Mutating a nanobody against a Leptospira monooxygenase

The target was an antibiotic biosynthesis monooxygenase from Leptospira.

Target sequence: MIVIVSSYKVLEEKIEEFKRVSAEMAKESLETEEGVLRLDVLQGDGDAARFLFIEAYKSEAARKKHLETPQFVSWRRAVPEWFSQGSTSIQYLPIQTDLQK

Starting nanobody, numbered sequentially along the chain: QVQLQESGGGLVQTGGSLRLSCKASGRNISVVAMAWSRQAPGKQREFVASIYVESGNTYYSGSVKGRFTVSRDNAKETVYLQMNDLKPEDSAVYYCAADVDYIEDGLKISGYYWGRGTQVTVSS

Predicted complex (target, then binder):
Amino acid sequence: MIVIVSSYKVLEEKIEEFKRVSAEMAKESLETEEGVLRLDVLQGDGDAARFLFIEAYKSEAARKKHLETPQFVSWRRAVPEWFSQGSTSIQYLPIQTDLQK
Amino acid sequence: QVQLQESGGGLVQTGGSLRLSCKASGRNISVVAMAWSRQAPGKQREFVASIYVESGNTYYSGSVKGRFTVSRDNAKETVYLQMNDLKPEDSAVYYCAADVDYIEDGLKISGYYWGRGTQVTVSS
Repeated sequence: MIVIVSSYKVLEEKIEEFKRVSAEMAKESLETEEGVLRLDVLQGDGDAARFLFIEAYKSEAARKKHLETPQFVSWRRAVPEWFSQGSTSIQYLPIQTDLQK
Repeated sequence: QVQLQESGGGLVQTGGSLRLSCKASGRNISVVAMAWSRQAPGKQREFVASIYVESGNTYYSGSVKGRFTVSRDNAKETVYLQMNDLKPEDSAVYYCAADVDYIEDGLKISGYYWGRGTQVTVSS
């Protein structure tokens, strides 16, 4: 199991659109991809343009498969045009999580 | 840590062809996906094409489909945009972007990076 934490900042005029398409991508992935264990889409409380995704995958191979799914590819075609700055994702190994119950 | 360099832009006549290239550089990088977008003066930036490195799958906007081809060579860090049957409305600054995996200070990081752009001008 791996965990990815991804940070985004979007243009103010794209905030509502980013929320909608990101939630739709996350929902589709959680429903259809066995290797996707978590895909939380979080918005900054006090900074509406700031977002954090908390992602959990069964393996690195599962993550790579996710990146080529129709819903992710569709999301990835649209959202980079809305970023106000570069984005980064950092990989972690979970020590304690509810996903291991 | 990751830099993208576009090249191959220039002036071309209507109906002509041009090939853009984009090189990703950095320590211990692995390109996951590459995309091309463009921006004409006074217009919004628009998606043009993308390629996924592992699968080789490609995606195109409707305005360029059938005329443009995105490809990757044996050097994984370089991708191309072959532009055929160019039209004046294709005139824009073309930007390369990439999803890149790399290691920094022992951390596995993924990032999305843009290049500085290359100008394509299509004359009547």

The structures and the effects of all mutations were computed predictions, not measurements.

The first step changed two residues in the nanobody's CDR3 loop, D to Q at position 99 and Y to F at position 112. D99 had formed a salt bridge with the target's R76, and Y112 had rested against its R76 and P80. The modelled interface was plausibly less stable afterward. F112 kept both contacts and added a backbone hydrogen bond to the target's S87, while the uncharged Q99 only grazed R76. The lost charge pair may have contributed.

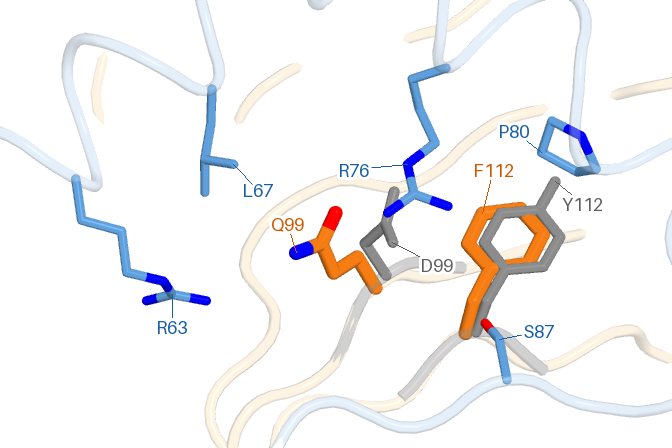
D to Q at position 99 and Y to F at position 112 near target R63, L67, R76, P80 and S87, with old side chains gray, new ones orange and target residues blue. Each close-up shows one of several predicted models, with close polar atoms joined by dashes; the text goes by what most predictions agree on, which may be fewer bonds.

The next step combined Y to P at position 52, in CDR2, with Y to S at position 112. These tyrosines had covered the target's E68 and V73, and its R76 and P80, respectively. Predicted affinity fell sharply, and the variant could not be placed reliably. Removing two rings at once probably cost too much contact surface.

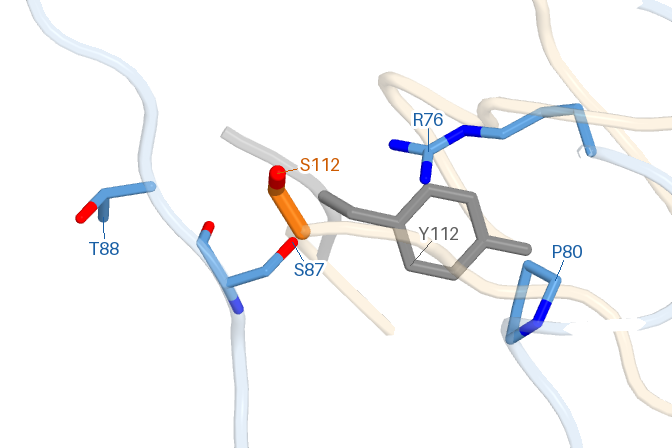
Y to S at position 112, laid onto the parent's pose near target R76, P80, S87 and T88.

Then came Y to H at position 52 alone, replacing the ring that lay on the target's E68 and V73. This left the nanobody on par with the parent sequence in predicted binding, and it was not kept. H52 made no lasting contact, and nearby S55 lost its hydrogen bonds to the target's E68. New contacts may have compensated, from the nanobody's S37 and F47 to the target's E81 and from its Y59 to the target's R77.

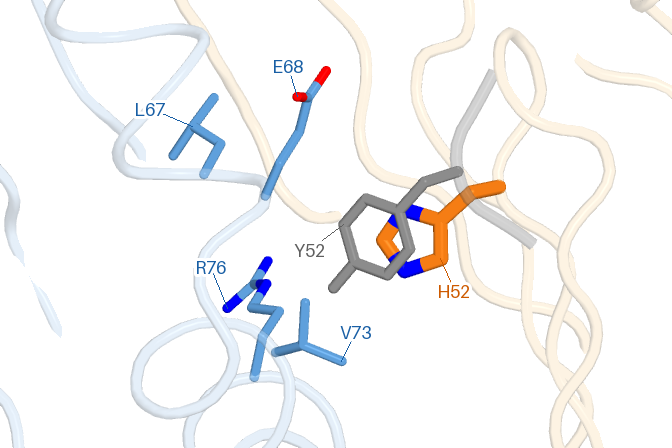
Y to H at position 52 near target L67, E68, V73 and R76.

D to P at position 99 and Y to E at position 112 replaced two residues that had met the target's R76, one by charge and one by packing. Taken together, they appeared to strongly disfavor predicted binding. No dependable pose emerged. Glutamate might pair with arginine but offers no flat face, and proline may have distorted CDR3.

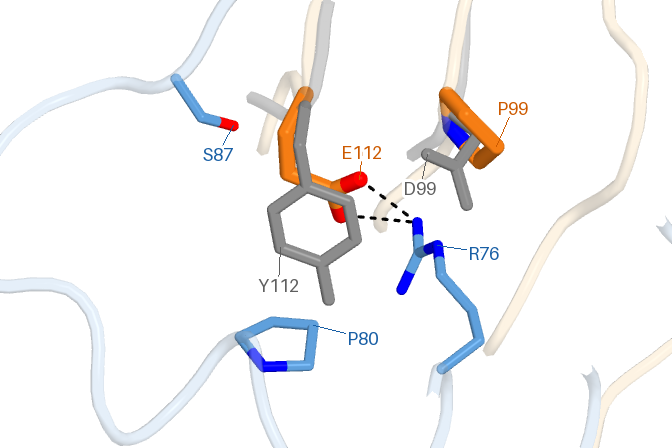
D to P at position 99 and Y to E at position 112 near target R76, P80 and S87.

Another step paired G to L at position 111 with Y to A at position 112. The glycine had only brushed the target's S87, while the tyrosine lay over its R76 and P80. The direction for predicted binding was steeply downward, with no trustworthy placement. Alanine presumably covered little of the surface left by the ring, though leucine's part could not be separated.

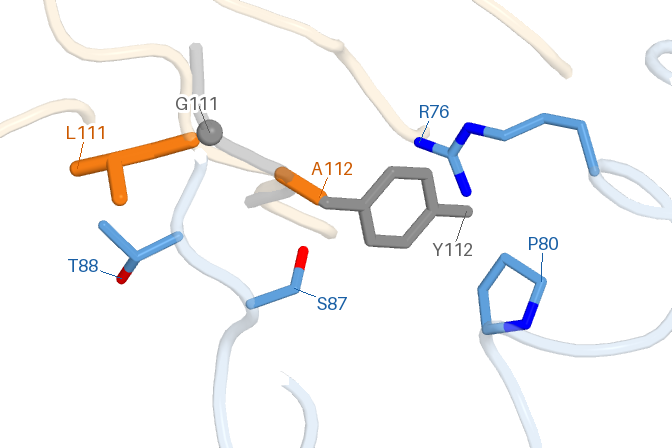
G to L at position 111 and Y to A at position 112 near target R76, P80, S87 and T88.

Next were D to V at position 99, removing the partner of the target's R76, and S to Q at position 110. S110 had hydrogen bonded to the target's R63 and, backbone to backbone, to its strand residue S89. The pair seemed to leave predicted affinity where it was, so the parent sequence stayed. Q110 preserved both bonds, while V99 hardly reached R76. The salt bridge was apparently dispensable here, perhaps offset by a new one between the nanobody's E54 and the target's K64.

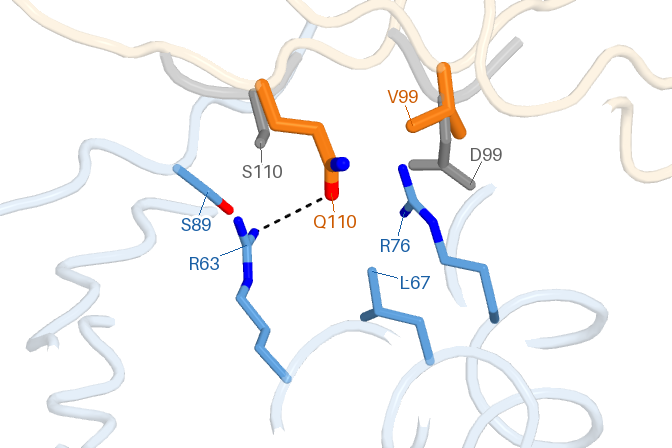
D to V at position 99 and S to Q at position 110 near target R63, L67, R76 and S89.

K to R at position 108 came with Y to H at position 112, the site facing the target's R76 and P80. K108 had formed a salt bridge with the target's E60 and met its Q91 through both packing and a backbone hydrogen bond. The predicted interface was plausibly far less stable, and no pose was convincing. Although a positive charge and a ring both survived, the bulkier arginine tip or the smaller, more polar histidine may have fitted poorly.

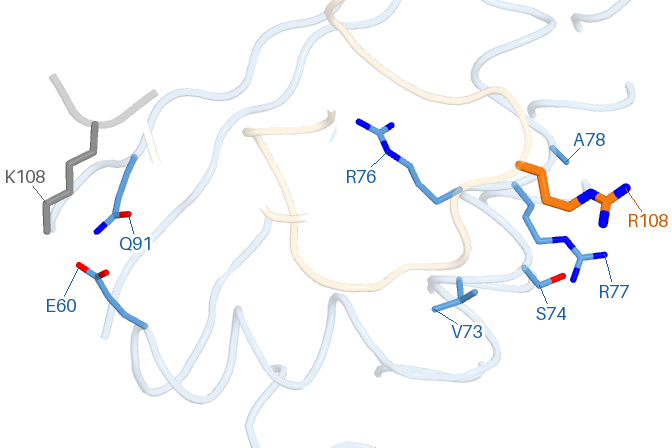
K to R at position 108, laid onto the parent's pose, with target residues including E60, R76 and Q91.

The following step made two CDR2 mutations, Y to F at position 52 and N to I at position 57. Y52 had sat on the target's E68 and V73, and N57 had skimmed E68. Predicted affinity rose, and this variant became the parent sequence. F52 kept the old contacts and also reached the target's L67, whereas I57 remained peripheral. A ring without a hydroxyl plausibly suited this leucine and valine patch, though the gain belonged to the pair.

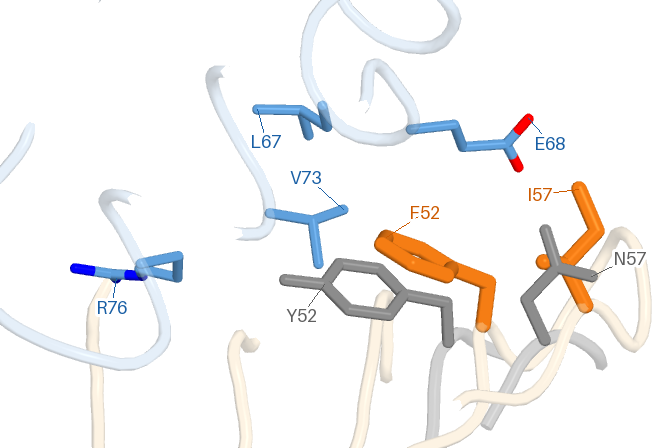
Y to F at position 52 and N to I at position 57 near target L67, E68, V73 and R76.

S to K at position 55 and S to Y at position 110 replaced serines that had hydrogen bonded to the target's E68 and R63, respectively. In predicted binding, the result was far inferior to the parent sequence. Yet K55 formed a salt bridge with E68, and Y110 lay against the target's I4, R63, S89 and Q91. The nanobody's D101 did lose its salt bridge to R63, but the contacts did not explain so large a drop.

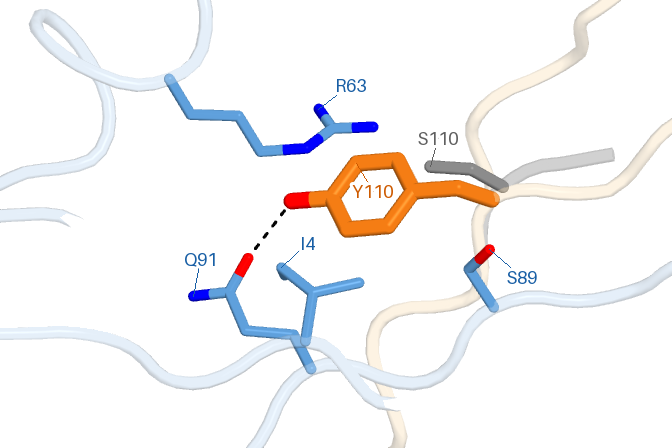
S to Y at position 110 near target I4, R63, S89 and Q91.

D to A at position 101 was then joined with G to R at position 111, both in CDR3. D101 had paired with the target's R63, and G111 had scarcely met its S87. Together they appeared neutral for predicted binding and were not carried forward. A101 had no steady partner, while R111 leaned on the target's T88 and hydrogen bonded to it. Either the gain balanced the loss, or neither mattered much.

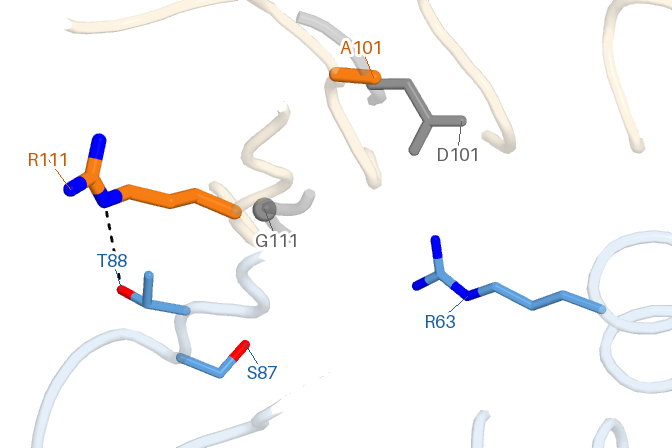
D to A at position 101 and G to R at position 111 near target R63, S87 and T88.

F to H at position 52 replaced the ring that covered the target's L67, E68 and V73. Predicted binding moved downward. H52 held no steady contact, the nanobody shifted, and its S55 let go of the target's E68. Histidine had matched tyrosine earlier but fell short of phenylalanine with I57 present, suggesting that this patch preferred a nonpolar ring.

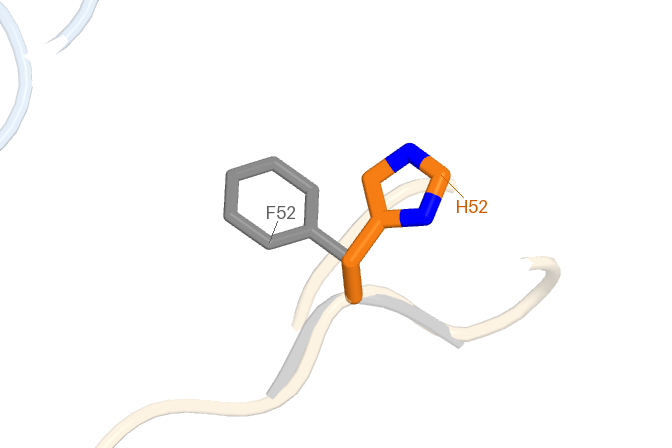
F to H at position 52, with the parent laid onto the variant's pose.

The next mutation was S to W at position 110, where serine had hydrogen bonded to the target's R63 and the backbone of its S89. It seemed to leave predicted affinity much higher, and the variant became the parent sequence. W110 kept the backbone bond, hydrogen bonded to the target's Q91, and spread over its I4, E60, R63 and K64. The broad indole probably bridged strand and helix by lying along the hydrocarbon stems of those charged residues, outweighing the loss of the nanobody's D101 salt bridge to R63. Tyrosine, tried only alongside K55, had not reached E60 or K64.

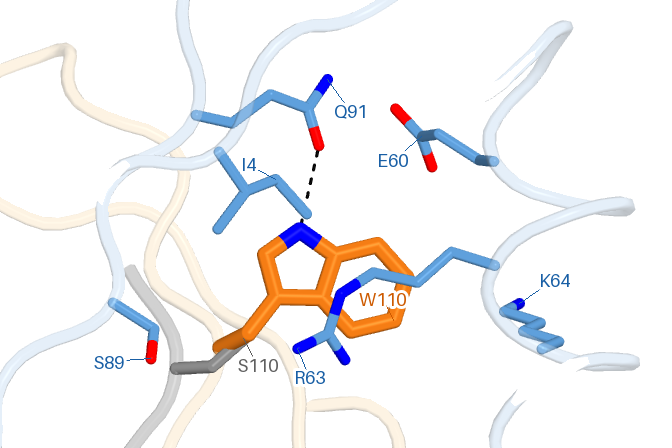
S to W at position 110 near target I4, E60, R63, K64, S89 and Q91.

W to T at position 110 then exchanged that indole, spanning the target's I4 and its helix, for a short branched side chain. The modelled interface was plausibly much less stable. T110 retained only the backbone bond to the target's S89, and the nanobody's V32 and I109 lost their contacts with the target's K64 and I90. This suggested that the advantage had come from the tryptophan side chain.

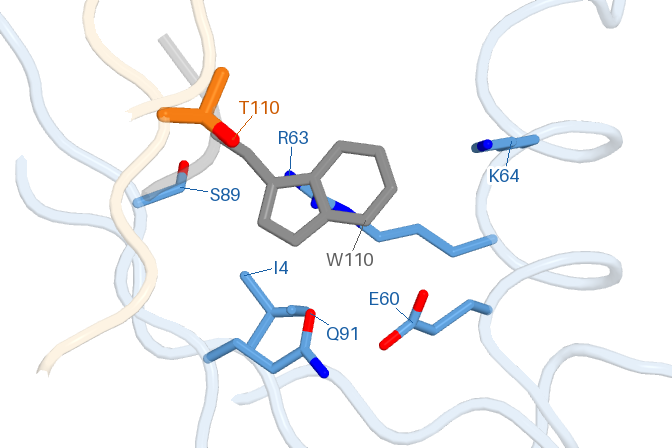
W to T at position 110 near target I4, E60, R63, K64, S89 and Q91.

S to P at position 55 altered the CDR2 serine that hydrogen bonded to the target's E68. Predicted affinity dropped steeply, and the complex had no reliable pose. Proline has neither a hydroxyl nor a backbone NH to donate, and its rigidity may also have bent the loop carrying F52.

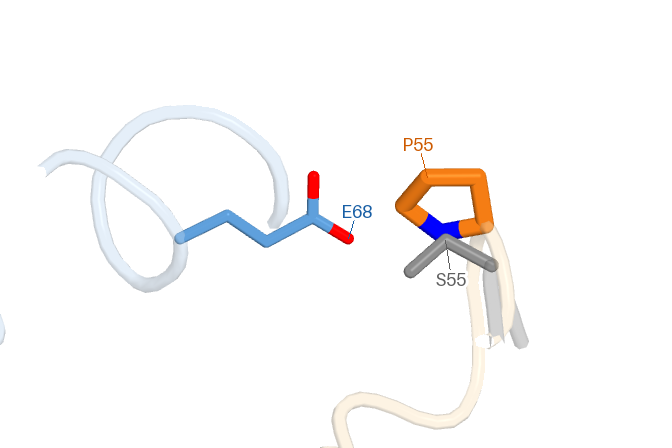
S to P at position 55, laid onto the parent's pose near target E68.

D to Q at position 99 returned, now with I to V at position 109. In this parent, D99 touched the target's L67 as well as pairing with its R76, and I109 rested on its I90. The variant was predicted to be a far inferior binder and could not be docked with confidence. Losing a charge while trimming a hydrophobic contact may have loosened CDR3, though the two effects were not separable.

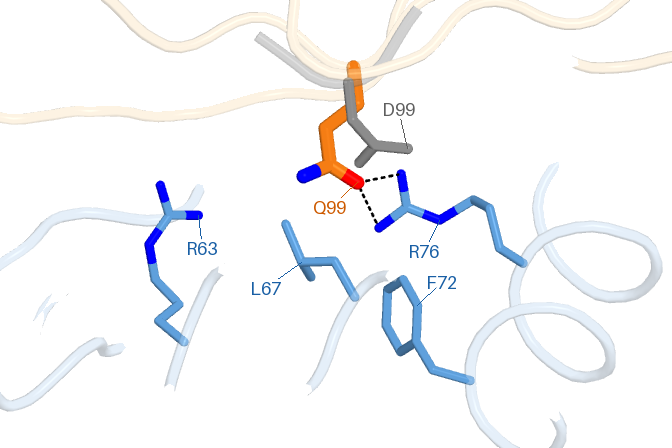
D to Q at position 99 near target R63, L67, F72 and R76.

D to E at position 99 and Y to D at position 112 changed the salt bridge partner of the target's R76 and the ring over its R76 and P80. As a pair, they appeared to weigh heavily against predicted binding. Both new acids formed salt bridges with R76, but the P80 contact vanished, and the nanobody's I109 and W110 lost touch with the target's I90 and E60. Extra charge apparently could not replace packing.

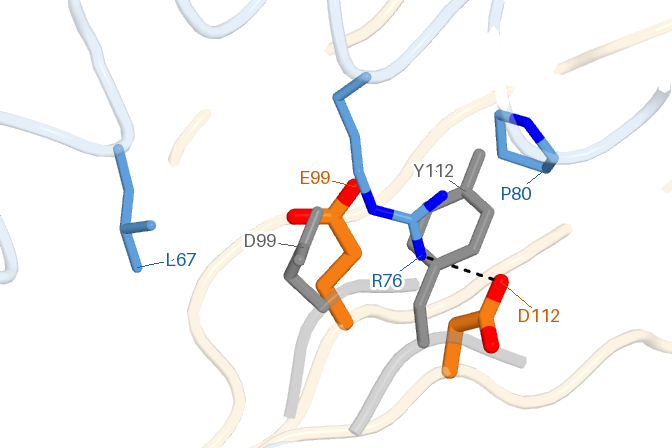
D to E at position 99 and Y to D at position 112 near target L67, R76 and P80.

F to L at position 52 was tried with D to H at position 101. F52 had covered the target's L67, E68 and V73, while D101 by now only grazed its K64. The predicted effect on binding was sharply downward. Neither new residue found a steady partner, the pose shifted, and the nanobody's S55 and Y59 lost their hydrogen bonds to E68. The shift echoed that seen with H52, hinting that position 52 needed phenylalanine's shape as well as its hydrophobicity.

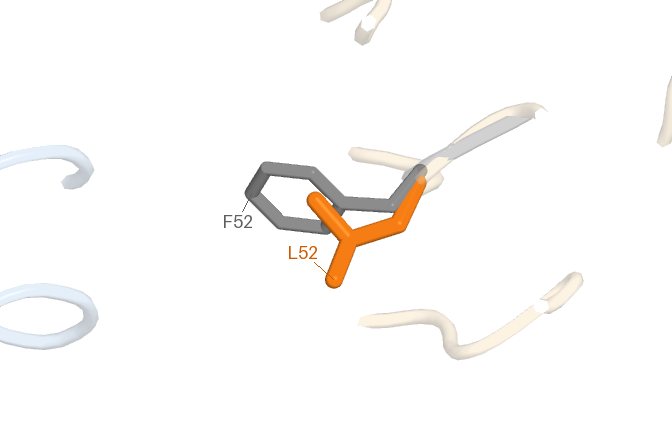
F to L at position 52, with the parent laid onto the variant's pose.

M to F at position 34, in CDR1, came with D to I at position 101. M34 had no regular contact with the target, and D101 had just brushed its K64. The pair seemed to leave predicted affinity higher, and both were kept. F34 likewise made no steady contact and I101 only skimmed the target's E60 and K64, but the nanobody's W110 now reached the target's L67. The benefit may have been indirect, through better seating of the loops.

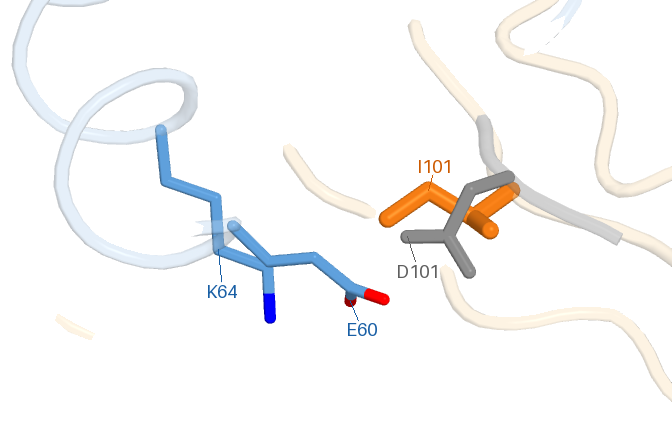
D to I at position 101 near target E60 and K64.

That variant was the best overall, with a confidently modelled interface and predicted binding far better than at the start. It carried F34, F52, I57, I101 and W110.

Final sequence: QVQLQESGGGLVQTGGSLRLSCKASGRNISVVAFAWSRQAPGKQREFVASIFVESGITYYSGSVKGRFTVSRDNAKETVYLQMNDLKPEDSAVYYCAADVIYIEDGLKIWGYYWGRGTQVTVSS

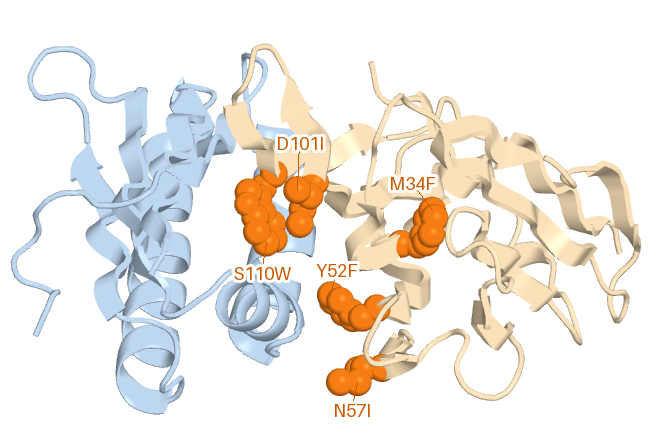
The final complex, with the target pale blue, the nanobody pale orange and the side chains that differ from the start as orange spheres.

Overall, the predictions favored three aromatic anchors on the nanobody. Tryptophan at position 110 had the clearest support, filling the space between the target's I4 and its helix from E60 to L67. Phenylalanine at position 52 suited the target's L67, E68 and V73. Tyrosine at position 112 covered the target's R76 and P80, and every variant replacing it fared worse, although each carried a second mutation.

Around these anchors, the favored design kept backbone bonds from positions 108 and 110 to the target's Q91 and S89, and a serine at position 55 for the target's E68. Its framework residues R45 and F47 met the target's E81 and R77. Lysine at position 108 and aspartate at position 99 paired with the target's E60 and R76, though neither was shown to be essential, and position 101 did not need its charge. The predictions argued against shrinking the rings, putting proline in the contacting loops, and trading packed surface for additional salt bridges.